# Fitting a minibinder to an Imm33 domain

How does a small protein grip a surface that is both oily and charged? Our site had hydrophobic side chains along its strands, with aspartates and glutamates in the surrounding loops and helices. A binder had to displace water there without leaving polar groups stranded.

The target was an immunity protein Imm33 domain-containing protein from Bacillota: MSEFNDFPNTMVITLKEILDGKKPVLYVSHDEEDGMWQFLDGSDELDTDNARIVTLEEILEIDGSLSSLWDLPIGWKAERVNKDTKWVRQENA

We began with this 64-residue minibinder: MKWYLILPDGPVEAESFREVLALIAAEVQKPDNAEERRTFEYEVVDDDGNSYIVEATLRPRRPQ

Predicted structure:
């Protein structure tokens, strides 16, 4: 069983519109500076209106396809064109 | 632009909004009996003195 190394209750960064089902997750990063995960829609910067912090377990329940990124290394990102296309992984630096 | 996370012990300075979010994630308490969804609200202030609320949500694990 492939799964994230992080605990399910690990807090991660996402967007209100993703949680509300209005936008897909199209950009995922596993940040080198602190190990934080970000699950974003690829078009907006984080701001006070759209930023939300939830558990890793919660975001995975909203979009089960994210489970395929369990092995995304720290310092890497994954992007896709839409929810039906493959993830393309690349180093963030 | 600097940001400030307002905590009971005083403000904590951050160099970016993304850094404030990381500070909030570290502050979220995980109580021993988290049987229900809990939403925490954190006050954040920018360099212009504007105040905002950022939400962090912890939900109970569901046994299967």

Every structure, and every verdict on binding, was computed rather than measured. Each candidate was made from the best design so far, which I'll call the reference, and compared with it.

## Strand 4, helix 1 and the adjoining loop

The first candidate carried L58F, on the binder's fourth strand, and predicted binding was essentially unchanged. Leucine had only grazed target N9, M11 and T55, while phenylalanine rested against N9 and T55. Elsewhere, binder K30 gained a hydrogen bond to the target's N9 backbone, and binder R61 lost its salt bridge to target E57. Those changes may have cancelled, and the reference stayed.

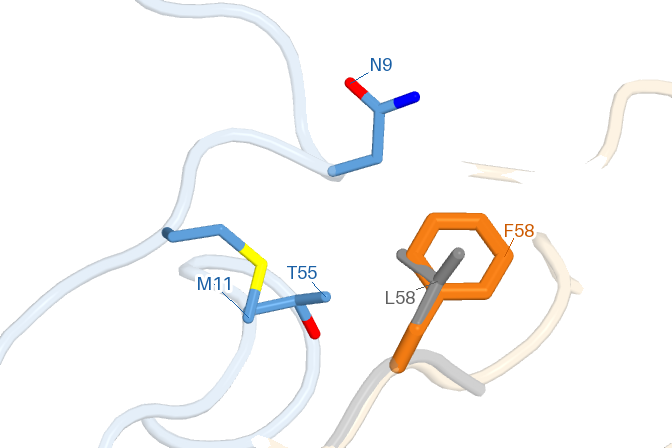
L58F beside target N9, M11 and T55, with the old side chain gray, the new one orange and target residues blue. In every panel, a dashed line is a polar contact in that particular model; the text follows the consensus of the predictions, so the two can differ.

F17L, in helix 1, ranked about level with the reference and was not kept. The ring had lain against target L46, D47, T48 and A51. Leucine reached all but A51, suggesting that this patch did not require an aromatic partner.

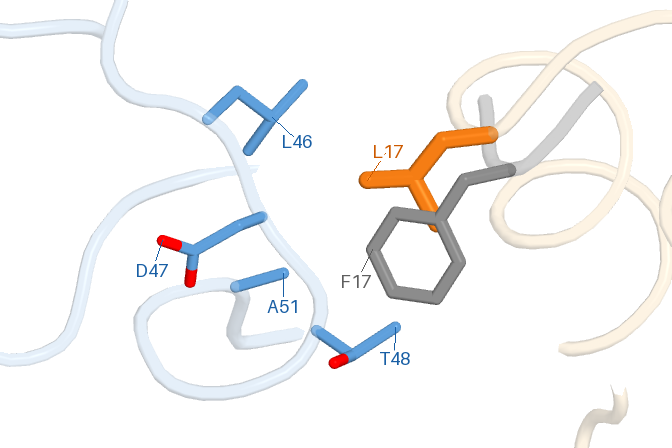
F17L with target L46, D47, T48 and A51.

K30E reversed a charge in a binder loop and made no real difference in silico. Lysine had leaned on target N9, whereas glutamate found no lasting partner. That contact was apparently dispensable, and the starting design remained the reference.

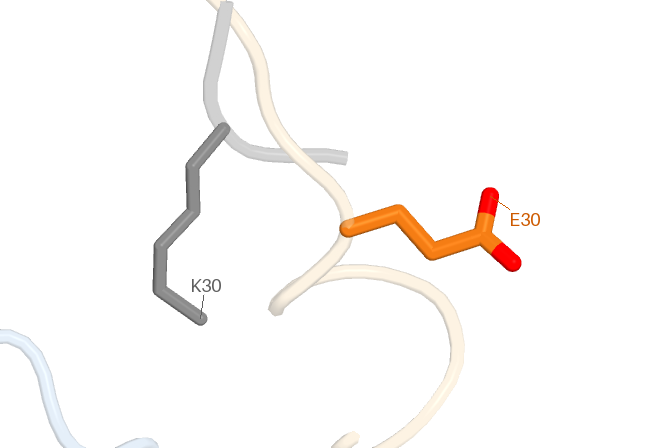
K30E, with the old binder laid onto the new pose and no target residue near enough to draw.

Back on strand 4, L58V improved predicted binding. Where leucine had made glancing contact, valine settled against target M11 and T55, and binder R18 also reached target I13. Valine branches close to the backbone and favors strands, which might explain why it helped where phenylalanine had not. This candidate became the reference.

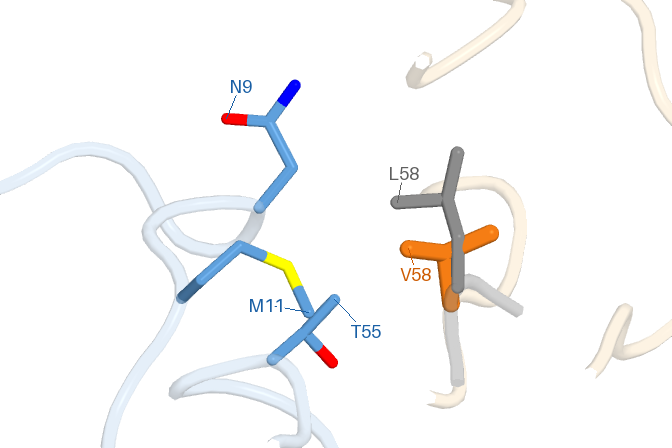
L58V with target N9, M11 and T55.

## Around the paired strands

A56W ranked far lower and was discarded. Alanine had sat against target I53, but with tryptophan the model could not place the binder reliably. Consider the neighbors: binder E55 and T57 both hydrogen-bonded to target I53, backbone to backbone. So close a pairing probably left no room for an indole ring.

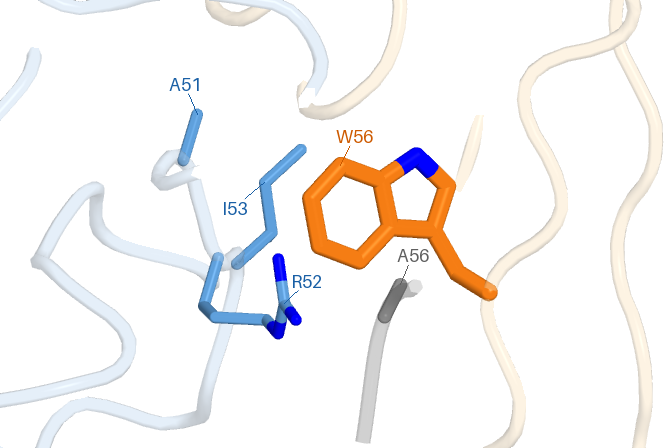
A56W with target A51, R52 and I53.

The pair V28A/T57I outperformed the reference in silico and took its place. Alanine kept valine's contact with target M11. Isoleucine preserved threonine's backbone bond to target I53, added another to T55 and lay against V54. Binder Q29 also met target M11, while binder K30 let go of the target. A longer, more hydrophobic strand pairing was a plausible explanation, although this comparison could not divide the credit.

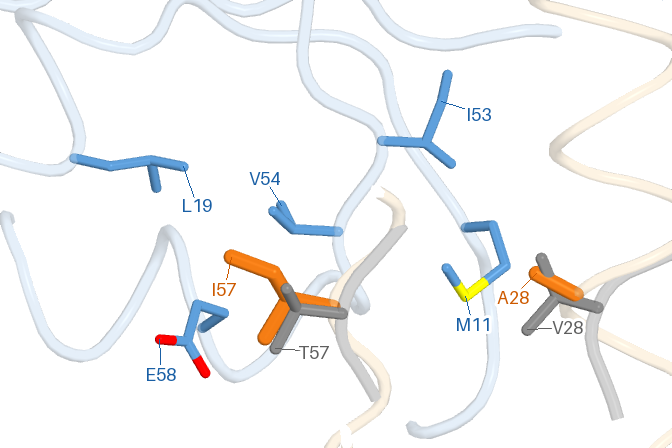
V28A/T57I with target M11, L19, I53, V54 and E58.

Q29K/A56L was predicted to weaken binding greatly, and neither replacement was kept. Glutamine had touched target M11 and alanine target I53; now no trustworthy arrangement emerged. Given the tryptophan result, crowding at binder position 56 seemed likely, but the lysine could also have contributed.

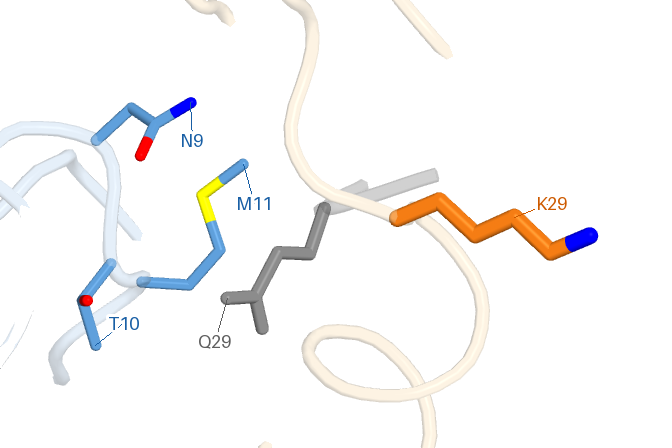
Q29K with target N9, T10 and M11.

## The binder's loops and the rim of the site

With D48L, in a binder loop, predicted binding improved, giving a new reference. Neither aspartate nor leucine made steady contact with the target, so local contacts did not explain it. Farther along the chain, binder R62 gained contact with target P8 and a backbone hydrogen bond to N9. Removing a negative charge may also have eased repulsion from this acidic target.

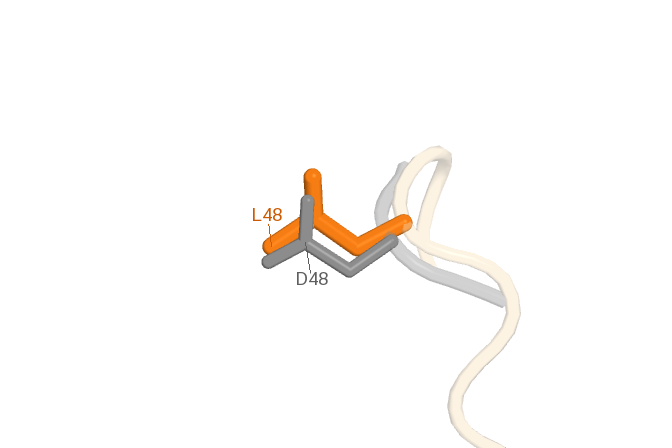
D48L, with no target residue close enough to draw.

Y52W underperformed by a wide margin in silico and was dropped. Tyrosine had rested on target T48, and tryptophan did too, even adding a hydrogen bond. But binder R59 lost its salt bridge to target E57, and binder R62 released target P8 and N9. Perhaps the larger ring shifted the binder, buying a local bond at the expense of distant ones.

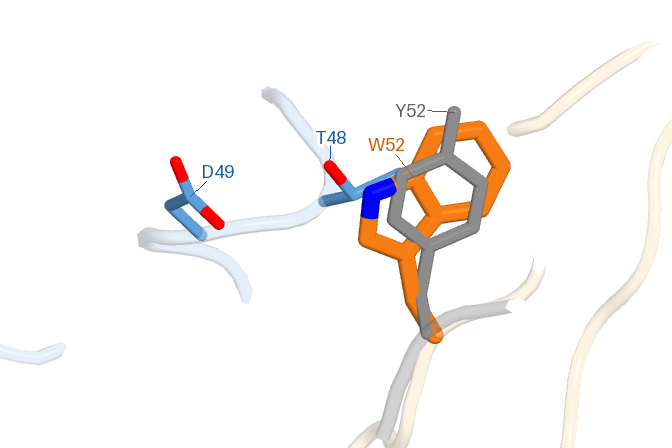
Y52W with target T48 and D49.

## The hydrophobic center and its borders

I24V, in helix 1, reduced predicted binding, so isoleucine stayed. Both side chains touched target I53, and the contacts alone offered no explanation. Being a carbon smaller, valine may simply have filled the space less snugly.

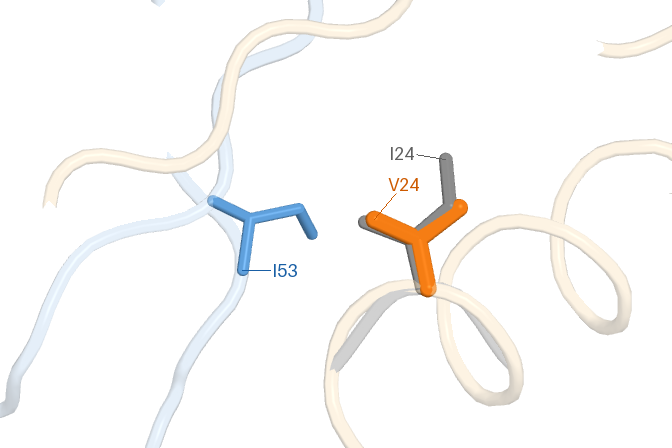
I24V with target I53.

The V20A/Y52W candidate was far less likely to bind, by the model, and was set aside. Binder position 20 had no steady target partner before or after. Tryptophan kept tyrosine's contact with target T48 and hydrogen-bonded to T48 and D49, yet binder R62 again lost target P8 and N9. Since Y52W alone had been costly, it could account for this result, leaving the effect of V20A unknown.

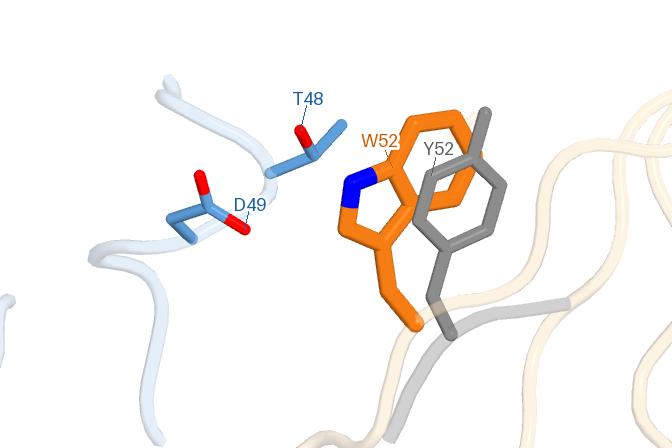
Y52W in the V20A/Y52W candidate, with target T48 and D49.

I57T restored the original threonine and ranked lower, so the reference kept isoleucine. The backbone bond to target I53 survived, but the bond to T55 and the contact with V54 disappeared, as did binder R62's hold on target P8 and N9. This isolated half of the earlier pair: isoleucine mattered in its own right, possibly by covering the target's valine.

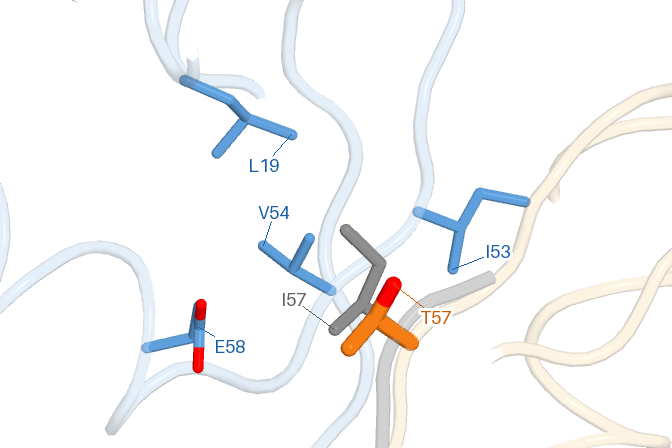
I57T with target L19, I53, V54 and E58.

L21V sharply reduced predicted binding and was rejected. Leucine had nestled among target I13, L46, A51 and I53, and with valine the model found no dependable complex. Valine was probably too short for that hydrophobic cluster, and it is also less comfortable in a helix.

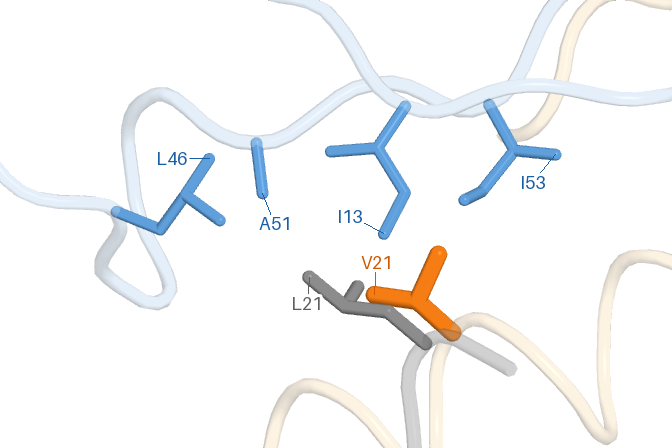
L21V laid onto the earlier design's pose, with target I13, L46, A51 and I53.

At the same position, L21K ranked far below the reference and was rejected too. Again leucine's contacts gave way to an uncertain placement. Lysine had the length, but would presumably have buried a charge among oily side chains. Together, these candidates suggested that both shape and hydrophobicity mattered here.

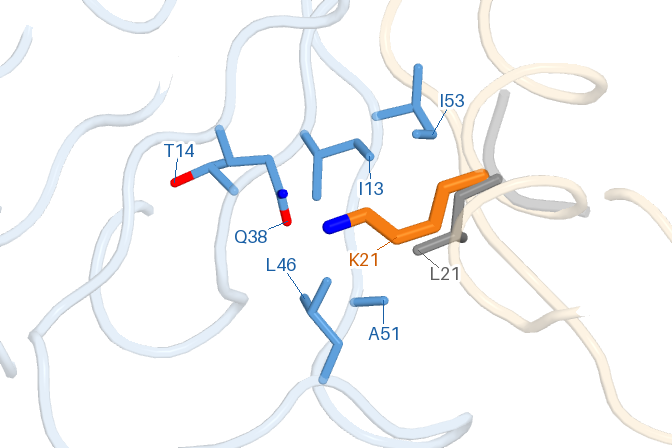
L21K laid onto the earlier design's pose, with target I13, T14, Q38, L46, A51 and I53.

A25K/R62K was predicted to weaken binding severely and went no further. Alanine had merely brushed target M11, M36 and I53; its lysine replacement pressed against M11 and M36 and hydrogen-bonded to the M11 backbone. Meanwhile, binder K62 retained none of arginine's contacts with target P8, N9 and E57, including the E57 salt bridge. That loss may have dominated, but neither replacement was tested alone.

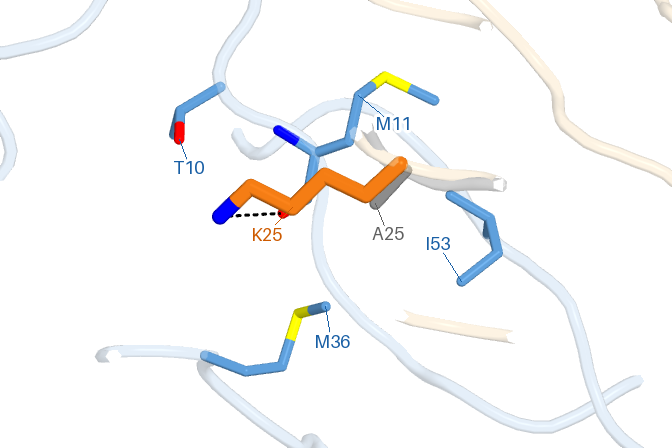
A25K with target T10, M11, M36 and I53.

F17N left predicted binding about the same and was not adopted. The ring's packing against target D47, T48 and A51 gave way to hydrogen bonds with T48 and the L46 backbone, so polar contacts could apparently substitute here. Binder I57 also lost its backbone bond to target T55, a caution against crediting that bond alone for isoleucine's benefit.

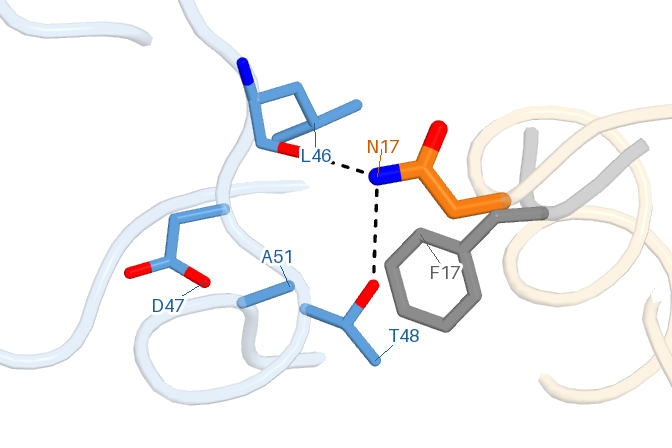
F17N with target L46, D47, T48 and A51.

## The whole interface

The best design carried V28A/D48L/T57I/L58V and ranked far higher than the start, with a confidently predicted interface: MKWYLILPDGPVEAESFREVLALIAAEAQKPDNAEERRTFEYEVVDDLGNSYIVEAIVRPRRPQ

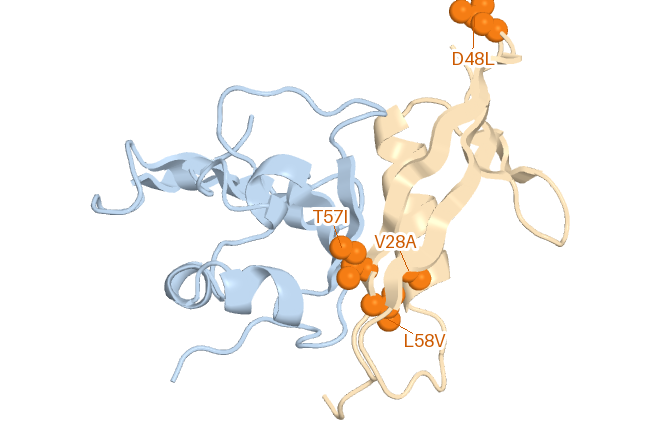
The final complex, with the target pale blue, the binder pale orange and side chains that differ from the start as orange spheres.

So what did this target want? At the center, the predictions favored binder L21 in the hydrophobic cluster and I24 against target I53. Alongside, they favored a strand paired to the target's backbone, with a small alanine at binder position 56 and branched hydrophobic residues at 57 and 58.

Around that center, the favored design matched charges. Binder R18 met target D31 and D34, binder R37, R59 and R62 met the target's helical glutamates, and binder E55 met target R52, although none of these was tested alone. Leucine was preferred to aspartate at binder position 48, while 17 and 30 tolerated the replacements tried.

The predictions argued against shortening binder residues 21 or 24, charging 21, adding bulk at 56, or putting tryptophan at 52, even when it brought new hydrogen bonds.